# An antibody Fv against cyclic lactone autoinducer peptide: a review of the interface

The site on cyclic lactone autoinducer peptide poses a problem of mixed chemistry. Its helices display methionine, isoleucine and leucine side chains, with basic residues along one stretch and acidic residues along another. A binder has to cover the nonpolar surface while leaving the neighboring charges either paired or in water.

The target sequence, which may be one domain of the whole, is: MRKLINKIKEKFERTVIMMAMLFAQRVILGKCEFEQVPAKLKKQVAGILIDECGMPEVVPSEFGGTKDAETA

The starting Fv is: VH: EVQLVQSGAEVKKPGSSVKVSCKASGGTFSFFIISWVRQAPGQGLEWMGGIFPYDGTTNYAQKFQGRVTITADESTSTAYMELSSLRSEDTAVYYCAREIPAPDGADSLLFSWGQGTLVTVSS VL: NFMLTQPHSVSESPGKTVTISCTRSSGSIGSGFVYWYQQRPGSAPTTVIYRNYLRRSGVPDRFSGSIDSSSNSASLTISGLKTEDEADYYCQSEDDSLNALVFGGGTKLTVL

Modelled complex:
């Protein structure tokens, strides 16, 4: 019982991480603006883009990026 | 940014095999492709293949098909590249790099590189 | 499958501008994105340009990328050359039919 519950929870968590990765990829590729990322995923997508990929330039300052700092 | 740390330099004889490791720091190891790129002395970059640790899918350059095996261990966040039947022409620096997968297109960015592993094949 | 052709070497004086070309042999250069890597002697490559035009964080704005459909090529342009720009530069794209990464042959930039 406990092992099955943990297996189901682990699969759900991996699915959520994979969804966040797909949105991060779409933001990098310009197929989606960061603002179009589902609200539930925005923190996780921002973390991936900034901390994993080193691309704060595609993330708004509200989420720790530098996208808004490019106003000239 | 996640760092990639590779195993140390190796000296090998012709006909032997080498297995290079590439350890990533961070809990998202499985969700990026690990690609392997080599560079012979004074030469350019040559892609060898890659693995997506999430589902274990591998892809190999045609030139290396049959000689290269790429694996990943999610529990240790480590990828491995094994090259068999070594020749002097395989003397190179071997890099691992993290790649952003593009499931719907022909776009892949190698955004983070390991420090490189020199493999010398000499008789 | 296709090849990416770069000049073997380019050189120019400090303060000047160079352009490094990357010509695709078959299929359209526009069918995928082009990436540019800088490699200094003894070091691993680092990304300078992704998605044809975008500078990686920390890359000076004197680096720029461009695409020319008529010559089927991508270009990396470096203005205001500095001696620290002396490096090897590689373009890269993906062959979608083979799911394979294709690198250009590399260009040695010398700043004289």
């Amino acid at each position: 019982m406990r092992k099955l519950i943990n297996k189901i929870k682990e699969k759900f968590e991996r699915t959520v991480i994979m969804m966040a990765m797909l949105f991060a990829q779409r933001v990098i590729l310009g197929k989606c603006e960061f603002e179009q990322v589902p609200a539930k995923l925005k923190k996780q997508v921002a973390g991936i883009l900034i901390d994993e990929c080193g691309m704060p330039e595609v993330v708004p300052s509200e989420f720790g990026g530098t996208k808004d700092a490019e106003t000239a | 940014e996640v760092q990639l740390v590779q195993s140390g330099a190796e000296v090998k004889k012709p006909g032997s095999s080498v297995k290079v490791s590439c350890k990533a720091s961070g809990g998202t190891f499985s969700f990026f492709i690990i690609s392997w790129v080599r560079q012979a002395p004074g030469q350019g970059l040559e892609w060898m293949g890659g693995i997506f640790p999430y589902d274990g899918t591998t892809n190999y350059a045609q030139k290396f098909q049959g000689r290269v095996t790429i694996t990943a261990d999610e529990s240790t966040s480590t990828a491995y590249m094994e090259l068999s039947s070594l020749r002097s022409e395989d003397t190179a620096v071997y890099y691992c790099a993290r790649e952003i997968p593009a499931p719907d297109g022909a776009d892949s960015l190698l955004f983070s590189w390991g420090q490189g592993t020199l493999v010398t094949v000499s008789s | 499958n296709f090849m990416l052709t770069q000049p073997h070497s380019v050189s120019e004086s400090p303060g000047k501008t160079v352009t490094i070309s990357c010509t695709r042999s078959s299929g359209s250069i526009g069918s995928g994105f082009v990436y540019w890597y800088q490699q200094r002697p003894g070091s691993a490559p680092t990304t300078v340009i992704y998605r044809n035009y975008l500078r990686r964080s920390g890359v000076p704005d004197r680096f720029s990328g461009s695409i020319d459909s008529s010559s089927n090529s991508a270009s990396l342009t470096i203005s205001g050359l500095k001696t620290e720009d002396e490096a090897d530069y590689y373009c890269q794209s993906e062959d979608d039919s083979l799911n394979a990464l294709v690198f250009g042959g590399g260009t040695k930039l010398t700043v004289l």

All structures and outcomes here are computed, reflecting a model's assessment of the interface rather than any measurement of binding. Binder residues carry H: or L: for the heavy or light chain and are numbered sequentially along each chain, while target residues have no prefix. Each trial edits the parent sequence, meaning the best design so far, and is judged against it.

In the starting model, H:F31, H:F32, H:F52 and H:Y54 cover the helical face from R14 to M21. CDR-H3 lies across Q25, I28 and L29, and the light chain reaches both L29 and the segment from C53 to E57. Salt bridges join H:E74 to R14, H:R98 to E52 and H:D104 to K31.

## CDR-L1 and CDR-H3 around Q25 and L29

In trial 1, L:Y35F is predicted to be harmless, and the parent sequence stays as it is. The tyrosine only grazes L29, and the phenylalanine has no lasting contact with the target. The hydroxyl therefore seems to contribute little.

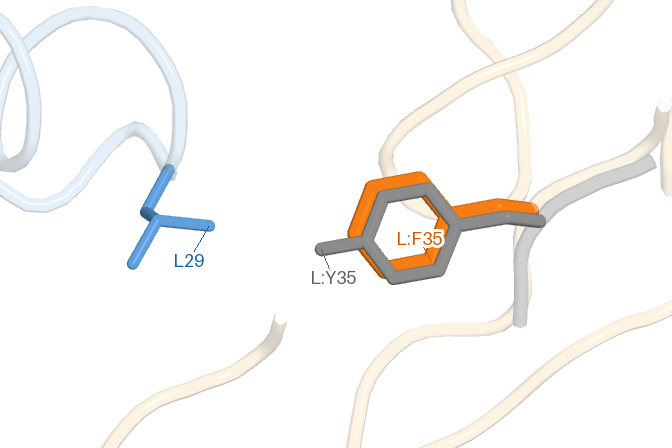
L:Y35F is shown near L29, with the old side chain in gray, the new one in orange and the target in blue. Dashes in these pictures mark polar contacts in a single prediction; the text counts only contacts that most of the models share.

Trial 2 makes H:P101T + L:F33Y, which is predicted to be helpful and is carried forward. The threonine keeps the backbone hydrogen bond that proline makes to Q25, while the new tyrosine touches L29 more lightly than the phenylalanine does. Nearby, H:D104 moves its salt bridge from K31 to R26, H:D107 takes up K31, and H:F32 settles against Q25. Removing the proline may let the loop place its acidic groups better, but the two edits cannot be credited separately.

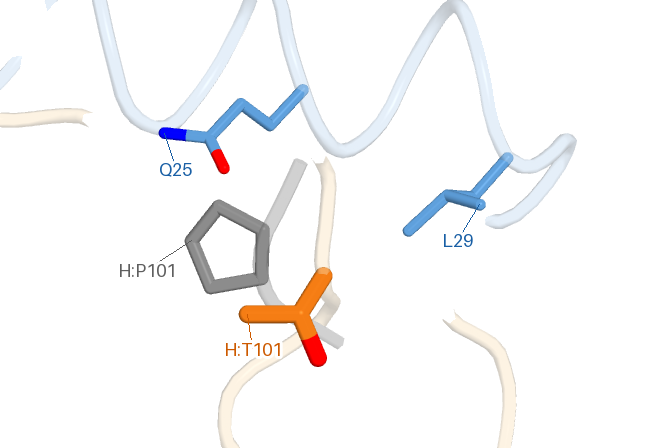
H:P101T is shown with Q25 and L29, the old binder laid onto the new pose.

H:I100Y, in trial 3, is predicted to be harmful and is dropped. The isoleucine nestles among Q25, I28, L29 and M55, whereas the tyrosine variant cannot be placed on the target with confidence. A large ring with a polar tip may not fit this space, though there is no reliable structure to confirm it.

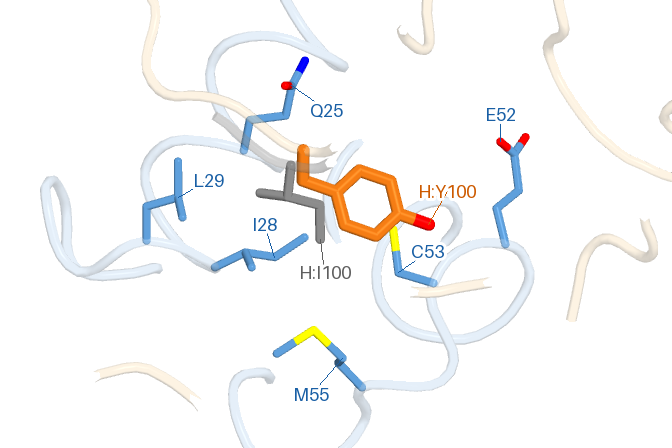
H:I100Y is shown with Q25, I28, L29, E52, C53 and M55.

The charge reversal H:E99K in trial 4 is predicted to be helpful, and it enters the parent sequence. Both side chains merely brush Q25, so direct contact does not explain the result. Elsewhere, H:T28 closes on E52, H:F52 on M18 and L:R56 on M55, while hydrogen bonds from H:F31 to Q25 and from L:Y50 to E57 disappear. The lysine may act indirectly, through loop shape or a charge better suited to the target's acidic stretch.

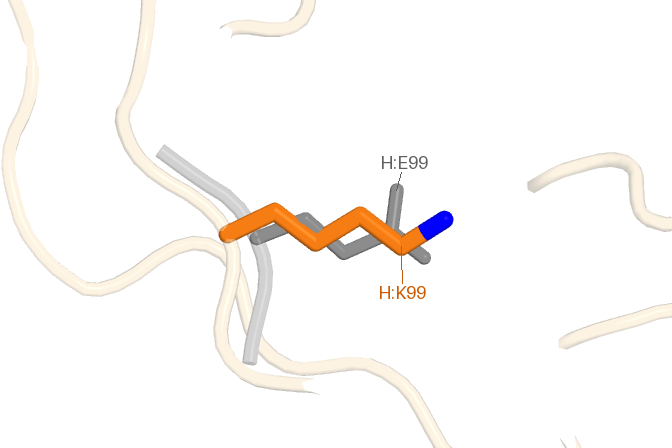
H:E99K is shown with no target residue close enough to draw.

Trial 5 combines H:I100V + H:G105D, a pair that is predicted to be harmful and is not kept. Valine still reaches Q25, I28 and L29. The aspartate forms a salt bridge with K31 where glycine has no stable contact, and L:R51 gains a hydrogen bond to the L29 backbone. These apparent gains do not account for the outcome. Valine may fill the space less well, or the loop may need its glycine.

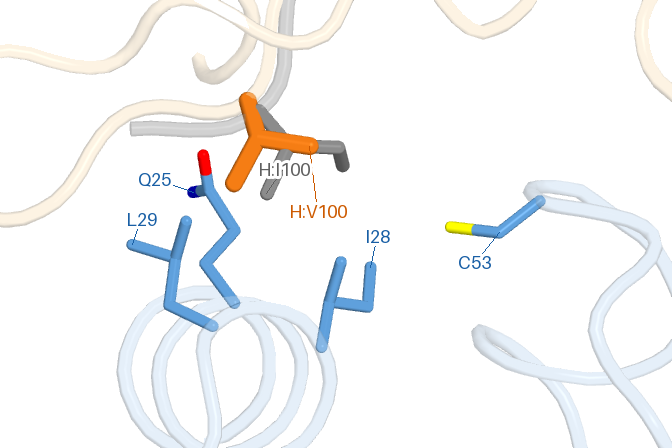
H:I100V is shown with Q25, I28, L29 and C53.

## The R14 to M21 helix and the CDR-L2 edge

For trial 6, H:F31V + L:R51I is predicted to be harmful, so the parent sequence stands. Valine retains I17, M18 and M21 but lacks the phenylalanine's reach to R14. On the light chain, the arginine's contact with L29 and G30 gives way to isoleucine against I28 and L29. Among other shifts, H:I100 loses L29 and H:F32 loses Q25, although H:D104 gains a salt bridge to K31. Thinner coverage of the helix is a plausible cost, but either edit could be responsible.

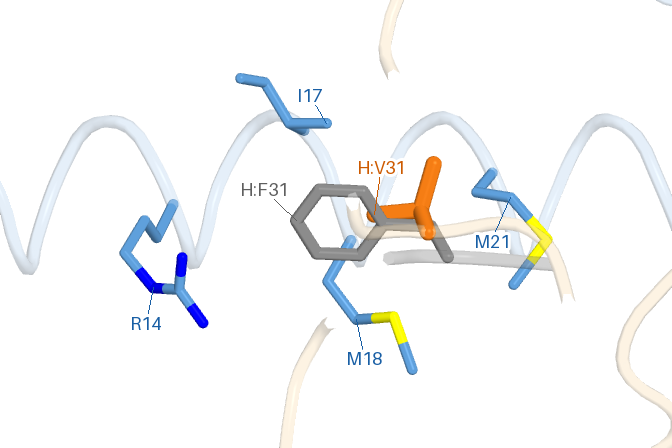
H:F31V is shown against R14, I17, M18 and M21.

Trial 7 tests L:L54K, which is predicted to be harmless but is not adopted. Neither leucine nor lysine engages the target steadily. The contacts of H:V2 with E52, H:F32 with Q25 and H:P103 with L22 lapse without evident cost, a reason to be cautious about blaming such losses in other trials.

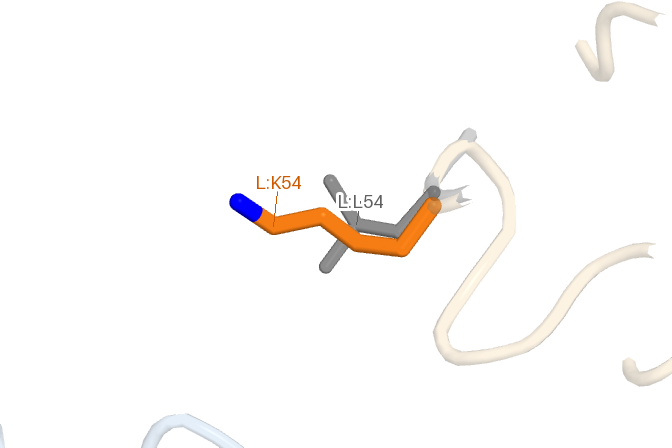
L:L54K is shown with no target residue within drawing range.

H:F31V + H:Y54F is predicted to be very harmful in trial 8 and is discarded. The valine now touches only I17 and M21, giving up R14 and M18. H:F54 keeps the tyrosine's packing against R14 and M18 and adds a backbone hydrogen bond to R14, while H:F32 replaces H:T28 in packing against E52. Both edits remove atoms over the same part of the helix, so their effects may compound, though neither is tested alone.

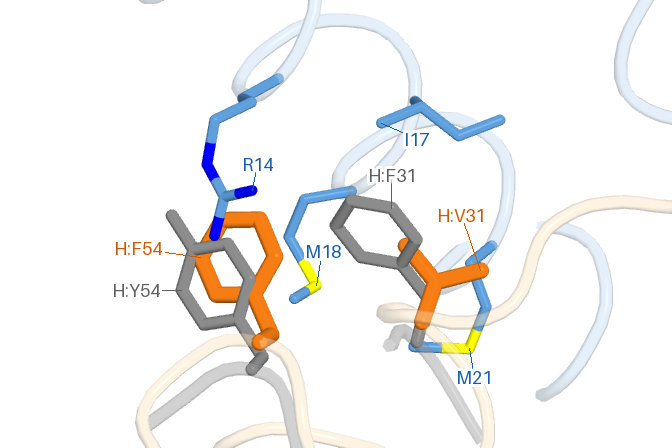
H:F31V + H:Y54F is shown along R14, I17, M18 and M21.

In trial 9, H:F52D + L:R56S is predicted to be harmful and is left behind. The phenylalanine rests on M18, whereas the aspartate finds no steady partner. The arginine donates a hydrogen bond to the C53 backbone and lies against M55, while the serine only skims E57. New contact between L:Y50 and E57 apparently does not compensate. Either loss could matter, since a carboxylate is a poor match for methionine and serine has little of arginine's reach.

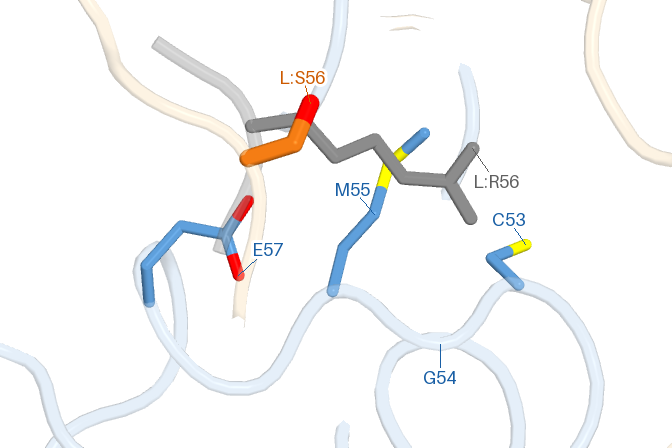
L:R56S is shown with C53, G54, M55 and E57.

## CDR-H1 and the acidic stretch

Trial 10 introduces H:T28S + L:S57T, which is predicted to be harmless and leaves the parent sequence unchanged. H:S28 preserves the hydrogen bonding to E52 but loses the threonine's packing there. L:T57 keeps the contact with P56 and the backbone hydrogen bond to E57, and adds further hydrogen bonding to E57. Either small hydroxyl residue seems acceptable at these positions, unless a loss and a gain cancel.

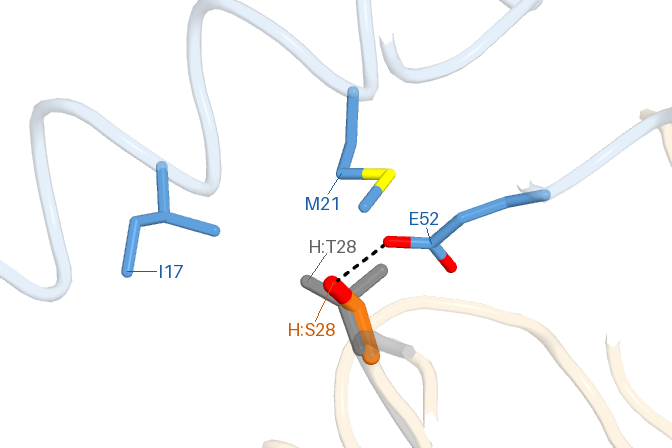
H:T28S is shown with I17, M21 and E52.

The pair in trial 11, H:F31L + H:F32Y, is predicted to be harmful and is not retained. Leucine covers M18 and M21 but misses R14 and I17. Tyrosine stays on M21 and trades packing against Q25 and C53 for a hydrogen bond to E52. Meanwhile H:T28 loses packing and a hydrogen bond with E52, and H:F52 leaves M18. The new hydroxyl may simply displace an existing partner of E52, while the leucine may leave too much helix uncovered.

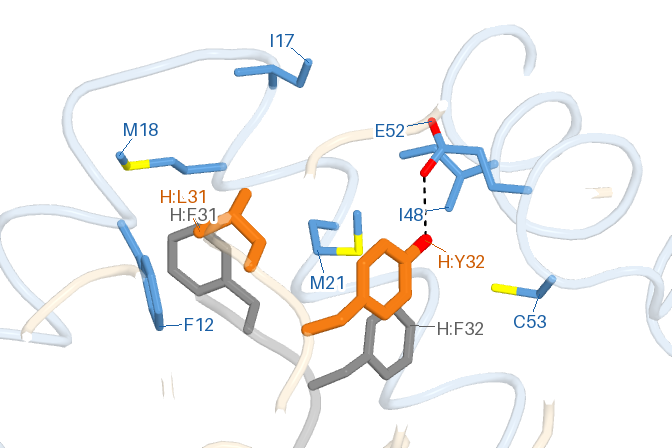
H:F31L + H:F32Y is shown with target residues including I17, M18, M21, E52 and C53.

Trial 12 brings H:G27R + H:S108G + L:G32S, a set that is predicted to be helpful, and all three edits carry forward. The arginine, like the glycine before it, has only marginal contact with E52. The other two positions have no steady target contact before or after. The model even loses the H:T28 backbone hydrogen bond and the H:R98 salt bridge to E52, so contacts leave the gain unexplained. Positive charge near the acidic stretch or altered loop flexibility could contribute.

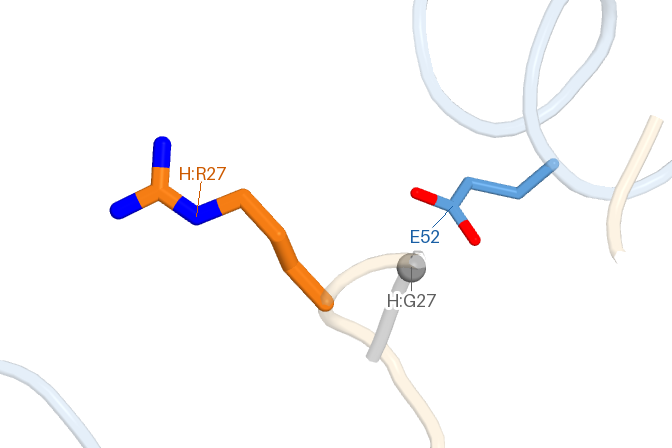
H:G27R is shown beside E52.

## CDR-H3 and CDR-L2, between K31 and M55

H:G105D on its own, in trial 13, is predicted to be very harmful and is rejected. The aspartate again makes a salt bridge to K31 that glycine cannot offer, yet both designs containing it fare worse than their parents. The loop may depend on glycine's backbone freedom, or another carboxylate between H:D104 and H:D107 may crowd like charges. This edit could also account for the loss in trial 5, which leaves the effect of H:I100V unresolved.

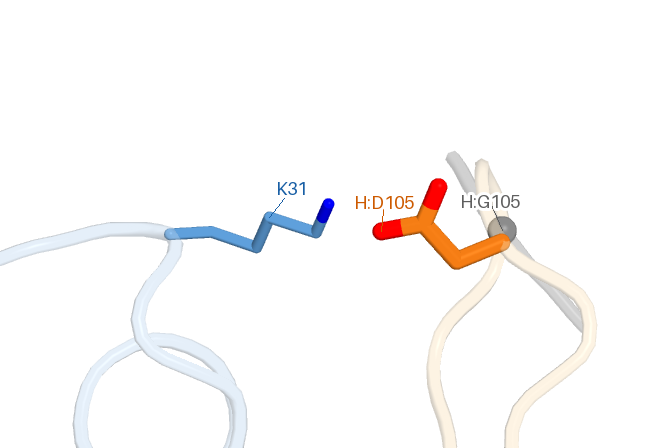
H:G105D is shown beside K31.

Trial 14 repeats L:L54K on the newer parent sequence, where it is again predicted to be harmless and is not taken up. Both side chains stay free of lasting target contact, and a regained hydrogen bond from L:Y50 to E57 makes no clear difference. The position appears to lie outside the working interface.

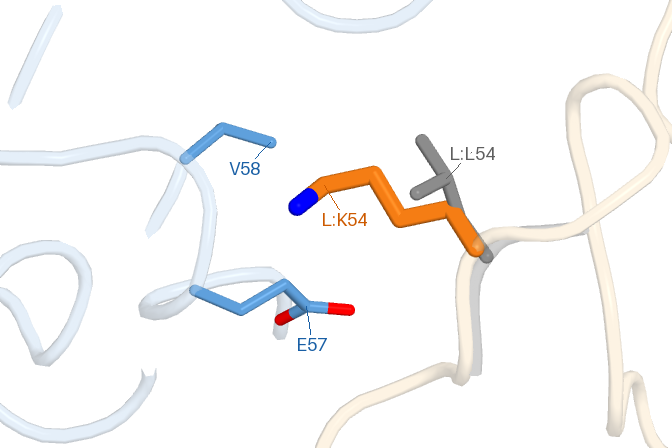
L:L54K is shown with E57 and V58.

In trial 15, H:F111I is predicted to be helpful and joins the parent sequence. The phenylalanine leans on C53, whereas the isoleucine meets M55. Within the same loop, H:A102 comes against K31 and H:D107 against L29. A smaller, branched side chain may suit the flexible methionine and let CDR-H3 sit more closely on the target.

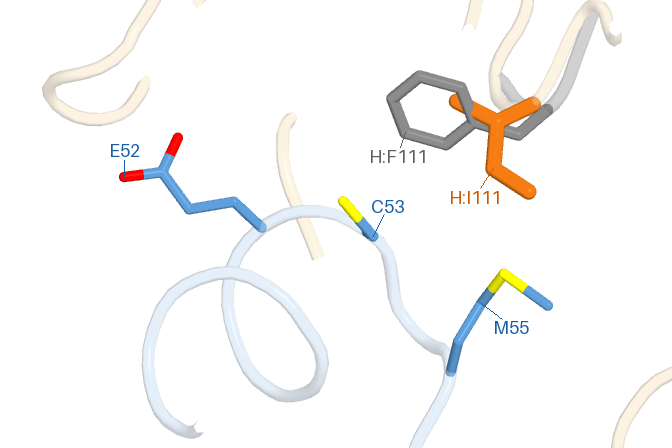
H:F111I is shown with E52, C53 and M55.

Trial 16 makes H:I100L, which is predicted to be harmful, so the isoleucine stays. Both isomers contact Q25, I28 and L29. With leucine, H:F52 loses M18 and H:A102 loses K31, although H:I111 gains C53 and L:R51 bonds to the I28 backbone. Since size and hydrophobicity hardly change, the position of the branch probably matters.

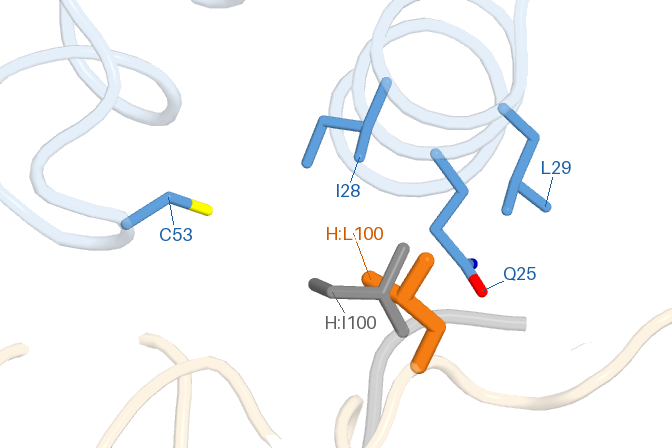
H:I100L is shown with Q25, I28, L29 and C53.

## The whole interface

The best design is the one from trial 15, carrying H:G27R + H:E99K + H:P101T + H:S108G + H:F111I + L:G32S + L:F33Y. Its predicted binding is far better than that of the start, and its interface is modelled with confidence.

Its sequence is: VH: EVQLVQSGAEVKKPGSSVKVSCKASGRTFSFFIISWVRQAPGQGLEWMGGIFPYDGTTNYAQKFQGRVTITADESTSTAYMELSSLRSEDTAVYYCARKITAPDGADGLLISWGQGTLVTVSS VL: NFMLTQPHSVSESPGKTVTISCTRSSGSIGSSYVYWYQQRPGSAPTTVIYRNYLRRSGVPDRFSGSIDSSSNSASLTISGLKTEDEADYYCQSEDDSLNALVFGGGTKLTVL

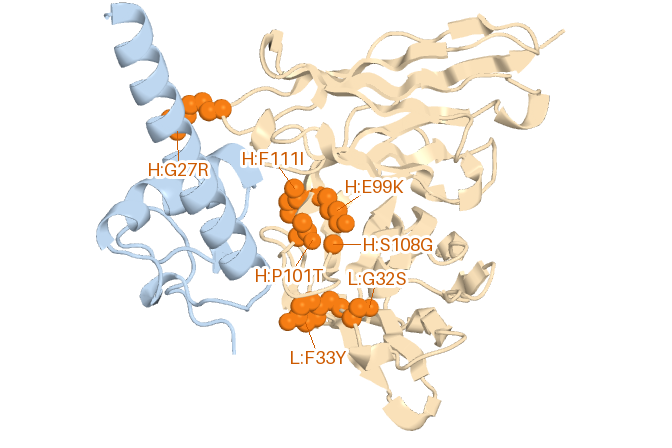
The whole final complex is shown with the target in pale blue, the binder in pale orange and the side chains that differ from the start as orange spheres.

On the R14 to M21 helix, the predictions favor keeping the aromatic cover of H:F31, H:F32, H:F52 and H:Y54, with H:E74 paired to R14. Every trial that alters these rings is predicted to be harmful, although each involves two edits. The case is most consistent for H:F31, whose smaller replacements always span less of the helix.

At the center, they favor isoleucine at H:100 against Q25, I28 and L29, and isoleucine over phenylalanine at H:111 beside M55. In the best design, H:T101 makes a backbone hydrogen bond to Q25, L:Y33 and L:R51 engage L29, and the acidic H:D104 and H:D107 serve the basic patch of R26 and K31.

Along the acidic stretch, the favored partners are basic or hydroxyl-bearing. H:T28 and H:R98, whose salt bridge is present again, hold E52, while L:R56 and L:S57 bind the segment from G54 to E57 in the model. Lysine is preferred to glutamate at H:99 despite scant direct contact, and H:R27, H:G108 and L:S32 are supported only as a group. There appears to be some latitude at H:28, L:35, L:54 and L:57.

The predictions argue against trimming the aromatic cover, against leucine or tyrosine at H:100, and strongly against aspartate in place of H:G105, even though it offers a salt bridge.